# Designing an antibody against YafQ

The binder covers a patch of YafQ, an mRNA interferase from Bacteroidota, formed by the N-terminal strand, the two helices after it and parts of later strands. Lysines line the first helix, and hydrophobic side chains lie among the charged ones. All structures and changes in binding here come from computation, and none from experiment.

Target sequence: MYQLEQTGKFKKDIKLAKKRGLDMRLLDEVVTHLVEKGSLPQKNKPHKLTGNYKGFWECHIQSDWLLVWEQDEAIRLITLTRTGTHSDLF

Starting antibody Fv: VH: EVKLVESGGGLVAPGGSLKLSCAASGFTFSKYLMSWVRQTPEKRLEWVAYIDDDGDETYYPDTVKGRFTISRDNAKNTLYLQMSSLKSEDTAIYYCIRKTLIYSYWGQGTTLTVSS VL: DVLMTQTPLSLPVSLGDQASISCRSSQTIDDNFFNYDLEWYLQKPGQSPKLLIYRISRRASGVPDRFSGSGSGTDFTLKISRVEAEDLGVYYCFQAGEDTYTFGGGTKLEIK

The predicted pose of the binder on its target:
């Protein structure tokens, strides 16, 4: 099981996601799986990012709803960094 | 290792002002929201302020709104609490807090006493 | 603001007893990282509060399994199956909402 942290910017992203009516149960399911397994099933399309986000992971919660995080395997720490639409994050 | 060290507490007369500091280390300070919590002599815990990672959003309960200002200096890894118009009920131990989704990290606290 | 009401205020026990502490919130709390989060803290004399339980029922790292959290909706309970001397102190429930964090009033667990 991994340790779990969030950034302040992620907390702002959650407020926006709730305002938009996004289903927080879907995000919770994905994050719970990530904390328990350290990986995600293929349906979430997990992959590493490049460029400005080199060293970060991304997945899909659902269509046009993304989760971005950092994962430190040495200390088994997941840091939730961003969530939202492609246009919100990129 | 996450470390939070508060300072600046002391004895202040009613109506006075005081600024608390919290030195942070062991994590990337600028990425995280921070908070102040106080513990009264009656052992009640009260959330008194929080500030987001870049300092744009702050939140206060009505008991301190307009009198307390939370701020941060991300270049110095330091959290602040500016307190003014102090009252006897502000007497407490003030803790610097980093709250995550699973854990909370508390400093050792600094004591404010408001007394004539 | 969300109000958190703890009972009892004081709970005298003998070592080895079971202890039960109640917390009621003024708003519904879900078992979800991203909605209201219900936690339990223990403050031993001379120390800052330490997390025991997060997300209603999940034990923090290093917390013995004699501590259990339960509840749903607005009613939550912390149970200690066999009280040990190291368990004495003041227990607080806590909620983290969108813009506010609130603590319960505290329950002092003490020897009869």
């Amino acid at each position: 099981m991994y340790q779990l942290e969030q950034t302040g910017k992620f907390k702002k992203d959650i407020k926006l996601a709730k305002k938009r009516g996004l289903d927080m149960r879907l995000l919770d399911e994905v994050v719970t799986h990530l904390v328990e397994k350290g990986s995600l099933p293929q349906k979430n399309k997990p992959h590493k990012l490049t460029g400005n986000y080199k060293g970060f992971w991304e997945c899909h919660i659902q269509s046009d709803w993304l989760l971005v995080w950092e994962q430190d395997e040495a200390i088994r720490l997941i840091t939730l960094t961003r969530t939202g639409t492609h246009s919100d994050l990129f | 290792e996450v470390k939070l060290v508060e300072s600046g507490g002391g004895l202040v007369a009613p109506g006075g002002s005081l600024k608390l500091s919290c030195a942070a280390s062991g994590f990337t300070f600028s990425k995280y929201l921070m908070s102040w919590v106080r513990q009264t002599p009656e052992k009640r815990l009260e959330w008194v302020a929080y500030i987001d990672d870049d300092g744009d959003e702050t939140y206060y309960p009505d008991t301190v709104k307009g009198r307390f200002t939370i701020s941060r200096d991300n270049a110095k890894n330091t959290l602040y609490l500016q307190m003014s118009s102090l009252k006897s009920e502000d007497t407490a131990i003030y803790y610097c807090i980093r709250k995550t989704l699973i854990y909370s990290y508390w400093g050792q606290g600094t004591t404010l006493t408001v007394s004539s | 603001d969300v109000l958190m009401t703890q009972t009892p205020l004081s709970l005298p026990v003998s070592l080895g007893d079971q202890a039960s502490i109640s917390c009621r919130s003024s708003q519904t709390i879900d078992d979800n990282f991203f909605n209201y989060d219900l936690e339990w803290y223990l403050q031993k004399p001379g120390q800052s509060p330490k997390l025991l339980i997060y997300r209603i029922s999940r034990r923090a790292s290093g917390v013995p399994d004699r501590f259990s959290g339960s509840g749903s909706g607005t009613d939550f309970t912390l149970k200690i199956s066999r009280v040990e001397a190291e368990d004495l102190g003041v227990y607080y429930c806590f909620q983290a909402g969108e813009d506010t964090y609130t603590f319960g009033g505290g329950t002092k667990l003490e020897i009869k």

H: and L: mark the antibody's heavy and light chains, and unprefixed residues belong to the target. Numbering runs sequentially along each chain. Each round mutates the reference, meaning the best design so far.

## CDR-H3 and CDR-L2

Q: Round 1 pairs H:R98H in CDR-H3 with L:R55E in CDR-L2. What happens?

A: The modelled interface deteriorates sharply, and the antibody can no longer be placed reliably. H:Arg98 has no steady target contact, but L:Arg55 forms a salt bridge with Asp28. Glutamate may repel that aspartate, though either mutation could be responsible.

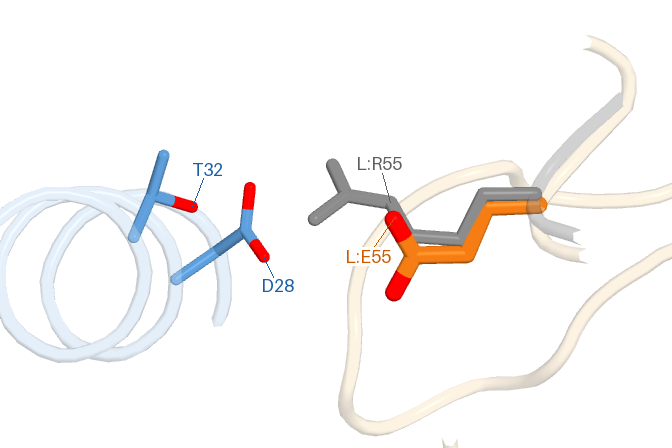
L:R55E near Asp28 and Thr32, overlaid on the earlier pose, with the old side chain gray, the new one orange and target residues blue, as in all close-ups. In every panel, a dashed line is a polar contact in that particular model; the description keeps to bonds found in a majority of the models.

Q: What do H:Y103R and H:Y105H, both in CDR-H3, do in round 2?

A: Predicted binding is essentially unchanged, so the reference stays. H:Tyr103 only grazes Gln3, whereas arginine forms a salt bridge with Glu5. Neither residue at H:105 holds a contact. An added salt bridge evidently need not bring a net gain.

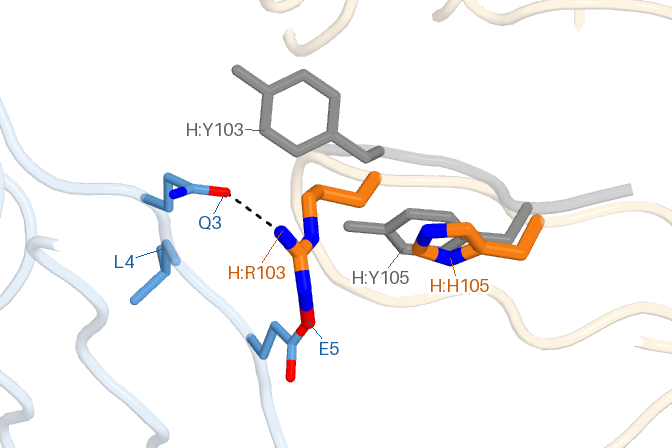
H:Y103R and H:Y105H with Gln3, Leu4 and Glu5.

Q: Round 3 makes H:T100D in the same loop. How does it fare?

A: It is predicted to bind better and becomes the reference. Threonine and aspartate both rest against Glu5, and pairing two acids hardly explains a gain. The benefit may be indirect, since H:Tyr50 gains a hydrogen bond to Lys11 and L:Arg58 a salt bridge with Glu36.

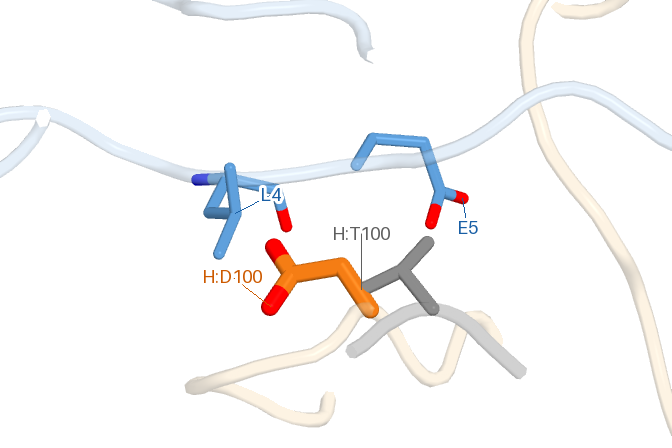
H:T100D beside Leu4 and Glu5.

## CDR-H1 and CDR-H2, with CDR-L1 and CDR-L2

Q: What follows from H:K31R in CDR-H1 and H:E57Y in CDR-H2 in round 4?

A: The modelled interface improves, and both are kept. H:Arg31 preserves lysine's salt bridge with Glu70 and adds a backbone-to-backbone hydrogen bond with Gly8. H:57 trades a faint contact with Lys12 for one with Lys15. Their separate contributions are unknown.

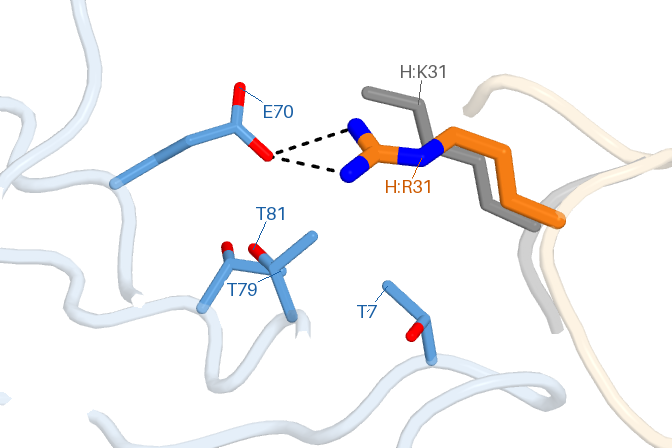
H:K31R with Thr7, Glu70, Thr79 and Thr81, the old binder overlaid on the new pose.

Q: Round 5 tries L:N32E in CDR-L1. What is the result?

A: This variant is predicted to bind far worse and is dropped. Asparagine lies against Asp28, while glutamate meets Arg25 instead. The pose shifts, and H:Arg31 loses its bonds to Gly8 and Glu70. A longer, acidic side chain may fit poorly near Asp28.

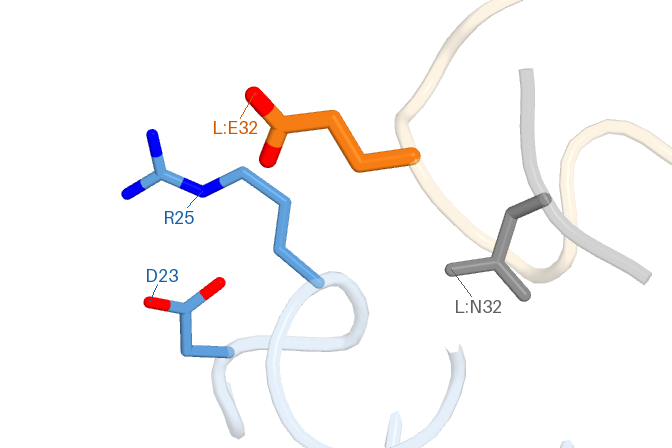
L:N32E near Asp23 and Arg25, the old binder overlaid on the new pose.

Q: And H:L33F, in CDR-H1, in round 6?

A: The modelled interface improves, giving a new reference. Leucine contacts only Lys11. Phenylalanine spreads across Gln6, Thr7, Gly8 and Lys11, and its backbone hydrogen-bonds to Glu5. The ring probably covers the turn from strand to helix more fully.

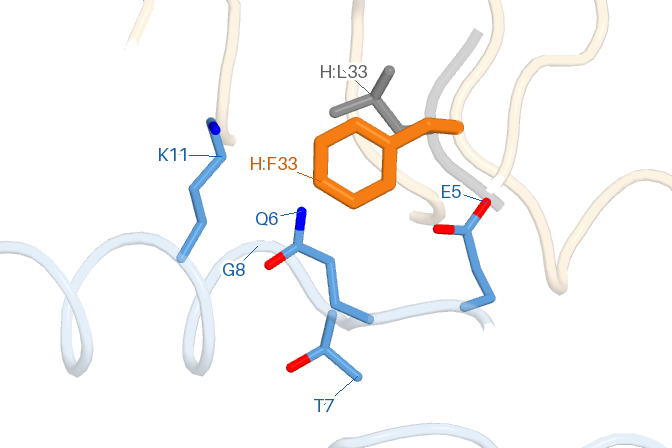
H:L33F with Glu5 through Gly8 and Lys11, the old binder overlaid on the new pose.

Q: Round 7 combines H:F33L, H:D53T (CDR-H2), L:F33Y (CDR-L1) and L:R55Y. How do they compare?

A: Predicted binding is much worse, and none is kept. H:Leu33 retains the backbone bond but loses the ring's packing, and H:53 loses its light contact with Thr7 and Gly8. L:Tyr33 merely brushes Asp28, giving up phenylalanine's backbone bond there and its contact with Leu4. The L:55 salt bridge also disappears, so several causes are plausible.

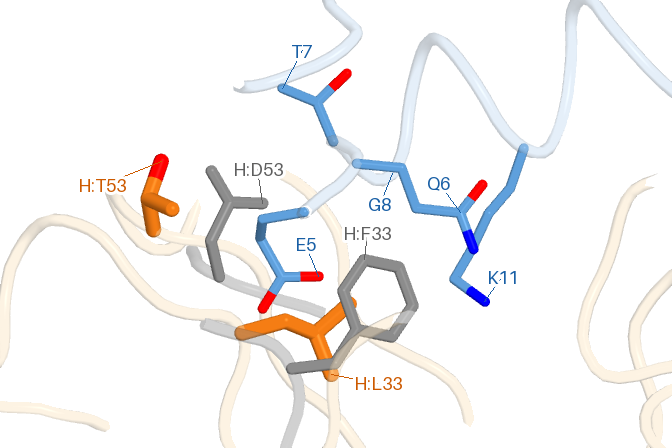
H:F33L and H:D53T with Glu5 through Gly8 and Lys11.

Q: What comes of H:Y32L in CDR-H1 with L:R55Q in round 8?

A: The modelled interface deteriorates greatly, so the reference stands. H:Tyr32 hydrogen-bonds to Gln3 and lies against Leu77, whereas leucine contacts Glu5. Neutral L:Gln55 loses hold of Asp28. Either loss could matter.

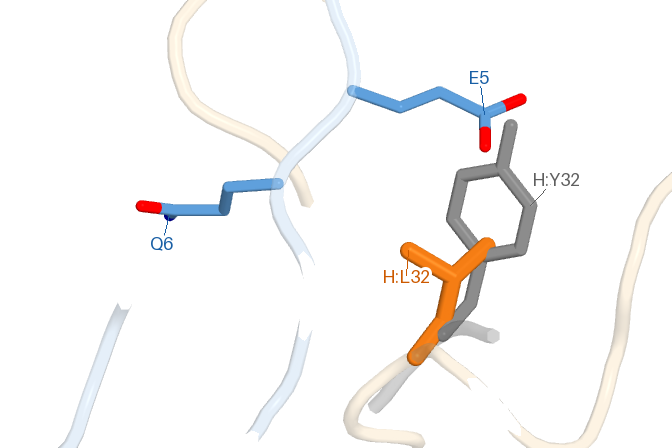
H:Y32L near Glu5 and Gln6, the old binder overlaid on the new pose.

Q: Round 9 introduces L:N32P. What does proline do?

A: The design is predicted to bind worse and is set aside. Here L:Asn32 contacts Asp28 and hydrogen-bonds to the Met24 backbone. Proline, which cannot donate a hydrogen bond, sits against Arg25. Like glutamate it leaves Asp28, suggesting that asparagine helps position the loop.

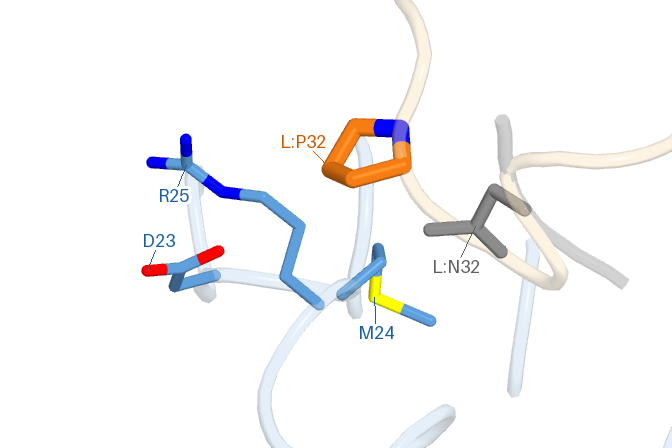
L:N32P with Asp23, Met24 and Arg25, the old binder overlaid on the new pose.

## CDR-L3 and the heavy-chain loops

Q: Round 10 shortens a CDR-L3 side chain with L:E98D. Does it matter?

A: The modelled interface is about as good as before, and the reference is retained. Both acids hydrogen-bond to Lys11 through their backbone. Aspartate exchanges packing against Lys15 for a salt bridge with Lys18, apparently an even trade.

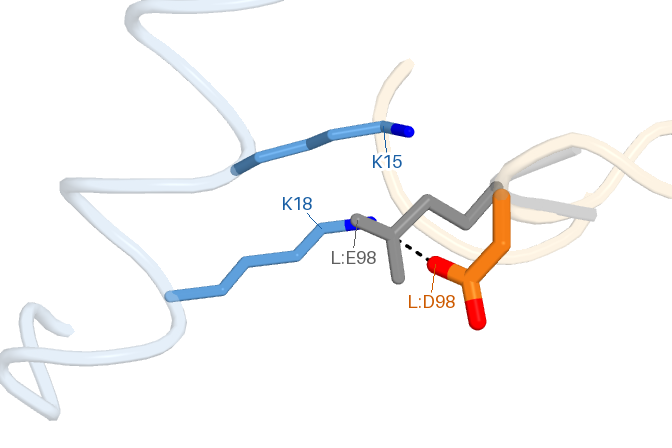
L:E98D beside Lys15 and Lys18.

Q: Round 11 joins L:E98D to H:R31K, H:Y32F and H:F33M. What now?

A: The combination is predicted to bind better, and all four carry forward. H:Lys31 keeps the Asp72 salt bridge and Leu77 contact that arginine has by now acquired. H:Phe32 loses the bond to Gln3 but lies against Glu5 and Leu77. H:Met33 keeps the backbone bond to Glu5 and contacts Glu5 and Lys11, a smaller footprint than the ring's. L:Asp98 again bridges to Lys18. Since L:E98D alone is neutral, CDR-H1 probably contributes, but no single mutation can be credited.

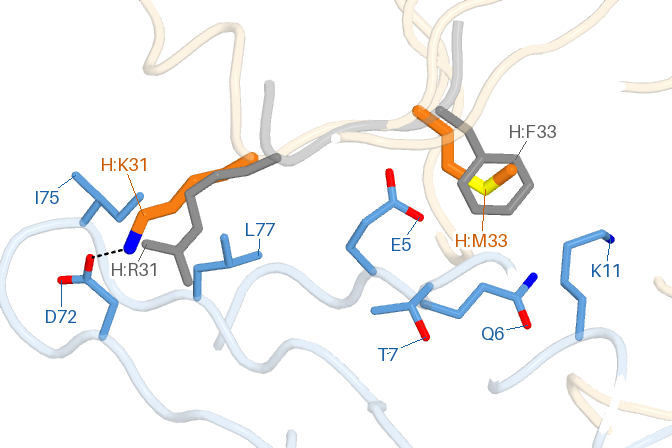
H:F33M and H:R31K with Glu5, Gln6, Thr7, Lys11, Asp72, Ile75 and Leu77.

Q: How does H:D100S, in CDR-H3, perform in round 12?

A: The modelled interface deteriorates severely, and aspartate stays. H:Asp100 rests against Leu4 and Glu5. Serine hydrogen-bonds to Glu5 but loses that packing, and H:Met33 loses its own packing against Glu5. As aspartate also outperforms threonine, it may shape the loop in a way these hydroxyl side chains cannot.

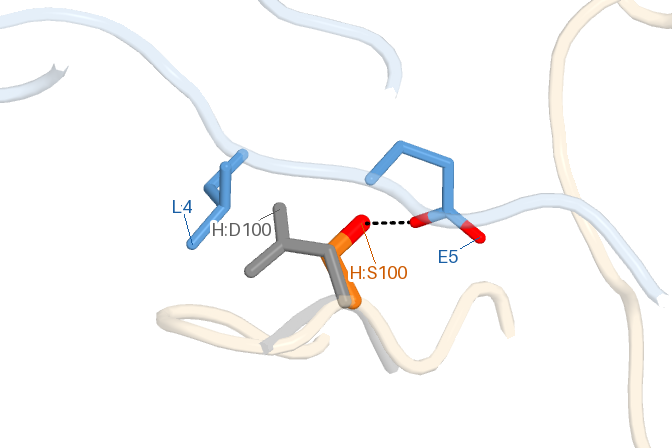
H:D100S beside Leu4 and Glu5.

## The loops facing the helices and the N-terminal strand

Q: Round 13 makes H:Y50D (CDR-H2), L:F33R and L:F34Y (CDR-L1), and L:D99Y (CDR-L3). What is the effect?

A: Predicted binding falls steeply, and the set is discarded. H:Asp50 scarcely reaches Lys11, which tyrosine lies against. L:Arg33 gains a salt bridge with Asp28 but loses Val31. L:Tyr34 keeps most of phenylalanine's hydrophobic neighbors, yet loses Met24 and the backbone bond to Lys18. L:Tyr99 touches Lys15 without aspartate's salt bridge. The cost cannot be divided among them.

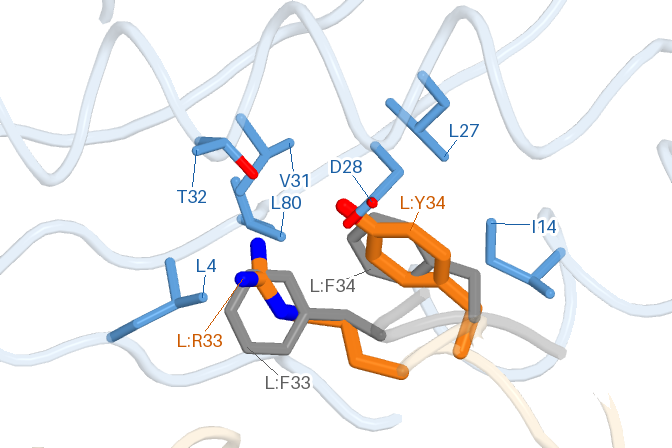
L:F34Y and L:F33R with Leu4, Ile14, Leu27, Asp28, Val31, Thr32 and Leu80.

Q: What about H:K31N, H:Y57I, H:I102S (CDR-H3) and L:D98E in round 14?

A: Together they are predicted to bind worse, leaving the reference in place. H:Asn31 trades Asp72 and Leu77 for a backbone bond with Gly8. H:Tyr57 by now covers Gly8, Lys11 and Lys12 and hydrogen-bonds to Lys15, while isoleucine only skims Lys12 and Lys15. H:Ser102 gains hydrogen bonds to the Leu4 backbone but loses Met1, and L:Glu98 loses Lys18. The new bonds seemingly fail to repay the lost contacts.

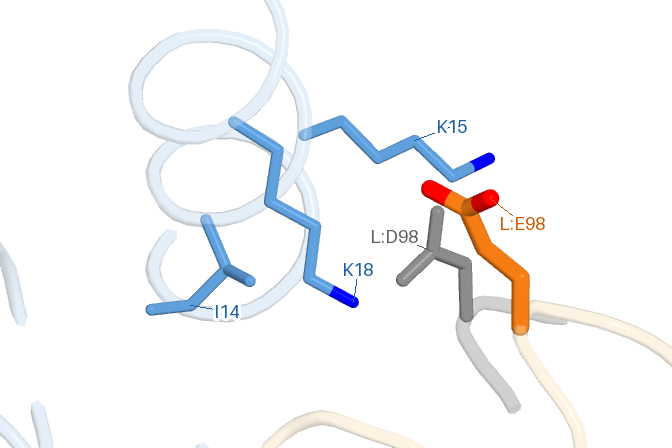
L:D98E with Ile14, Lys15 and Lys18.

Q: Round 15 brings H:D53Y, L:F33K, L:F34I and L:Y101F (CDR-L3). How does the complex respond?

A: The modelled interface deteriorates drastically, with no dependable pose, and nothing is kept. The mutations remove both CDR-L1 rings from their hydrophobic contacts and the L:Tyr101 hydroxyl that can bond to Lys11. They also add bulk at H:53, which only grazes Thr7. Losing the rings is a plausible but unproven cause.

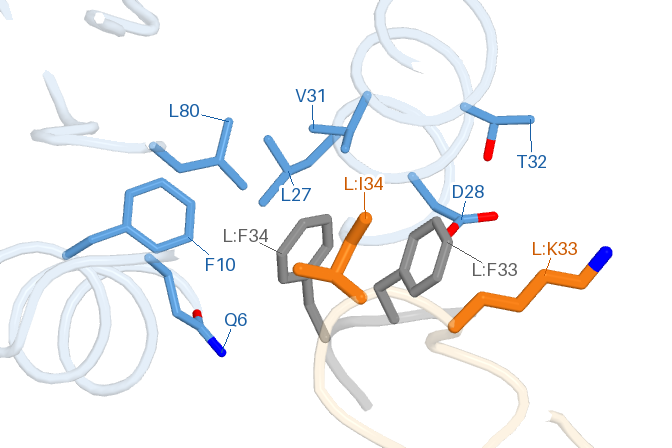
L:F34I and L:F33K with Gln6, Phe10, Leu27, Asp28, Val31, Thr32 and Leu80.

Q: What do H:R98F and L:R55K yield in round 16?

A: The pair is predicted to bind far worse and is rejected. H:Arg98 now hydrogen-bonds to Gln3, whereas phenylalanine just brushes Glu5. The pose shifts, and CDR-H1 loses Asp72 and Leu77. L:Lys55 keeps the Asp28 salt bridge, so preserving that bridge is not enough.

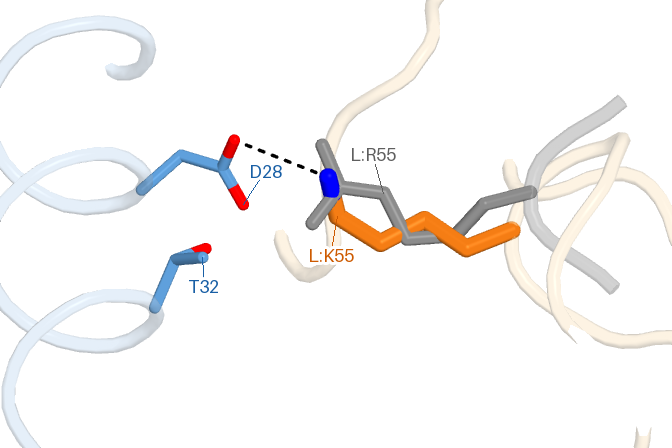
L:R55K near Asp28 and Thr32.

Q: Round 17 combines H:Y57W, H:L101Q (CDR-H3), L:F33N and the framework mutation L:Y54L. What results?

A: Predicted binding is far worse, the pose is uncertain, and the reference holds. In the reference, H:Leu101 pairs its backbone with Leu4 and lies against Leu4 and Gln6, while L:Phe33 covers Leu4 and Val31. Polar replacements may suit that hydrophobic surface poorly. Tryptophan at H:57 could also crowd the first helix, and L:Tyr54 has only a faint Met1 contact to lose.

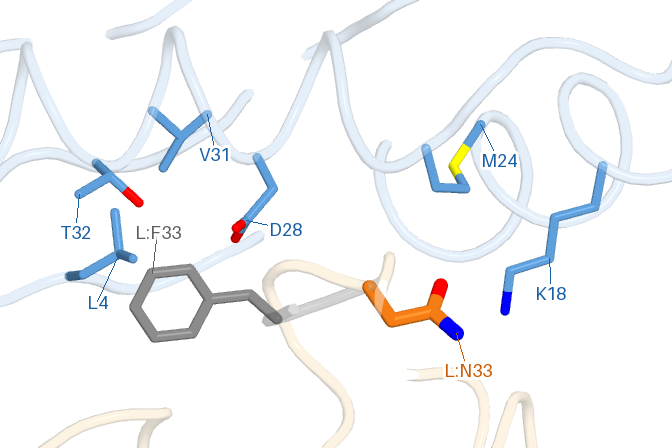
L:F33N with Leu4, Lys18, Met24, Asp28, Val31 and Thr32, overlaid on the earlier pose.

## The whole interface

The best design comes from round 11. It differs from the start by H:Y32F, H:L33M, H:E57Y, H:T100D and L:E98D, and is predicted to bind far better, in a confidently modelled pose.

Final antibody Fv: VH: EVKLVESGGGLVAPGGSLKLSCAASGFTFSKFMMSWVRQTPEKRLEWVAYIDDDGDYTYYPDTVKGRFTISRDNAKNTLYLQMSSLKSEDTAIYYCIRKDLIYSYWGQGTTLTVSS VL: DVLMTQTPLSLPVSLGDQASISCRSSQTIDDNFFNYDLEWYLQKPGQSPKLLIYRISRRASGVPDRFSGSGSGTDFTLKISRVEAEDLGVYYCFQAGDDTYTFGGGTKLEIK

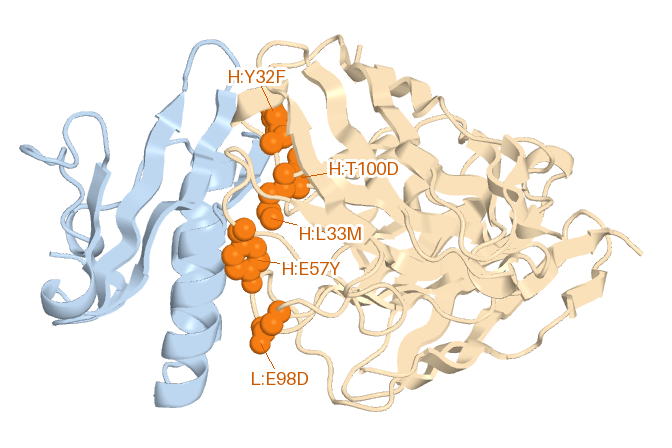
The final complex, with the target pale blue, the binder pale orange and side chains that differ from the start as orange spheres.

Between the helices, the predictions favor hydrophobic rings. L:Phe34 meets Phe10, Ile14, Met24, Leu27, Val31 and Leu80, while L:Phe33 covers Leu4 and Val31. Around Asp28 they favor L:Asn32 and L:Arg55. Along the first helix, the preferred design sets acids at L:98 and L:99 against Lys18 and Lys15, with H:Tyr50, H:Tyr57 and L:Tyr101 meeting Lys11.

Along the N-terminal strand, the predictions favor aspartate at H:100, hydrophobic residues at H:101 and H:102, and phenylalanine or methionine at H:33, the latter tried only in combination. An aromatic H:32 and a basic H:31 extend the interface to Leu77 and Asp72.

The clearest things to avoid are serine at H:100 and glutamate or proline at L:32. Every variant replacing H:Arg98, L:Phe33, L:Phe34 or L:Arg55 is also predicted to bind far worse, though always alongside other mutations. In these models, a new salt bridge or hydrogen bond seldom makes up for lost packing.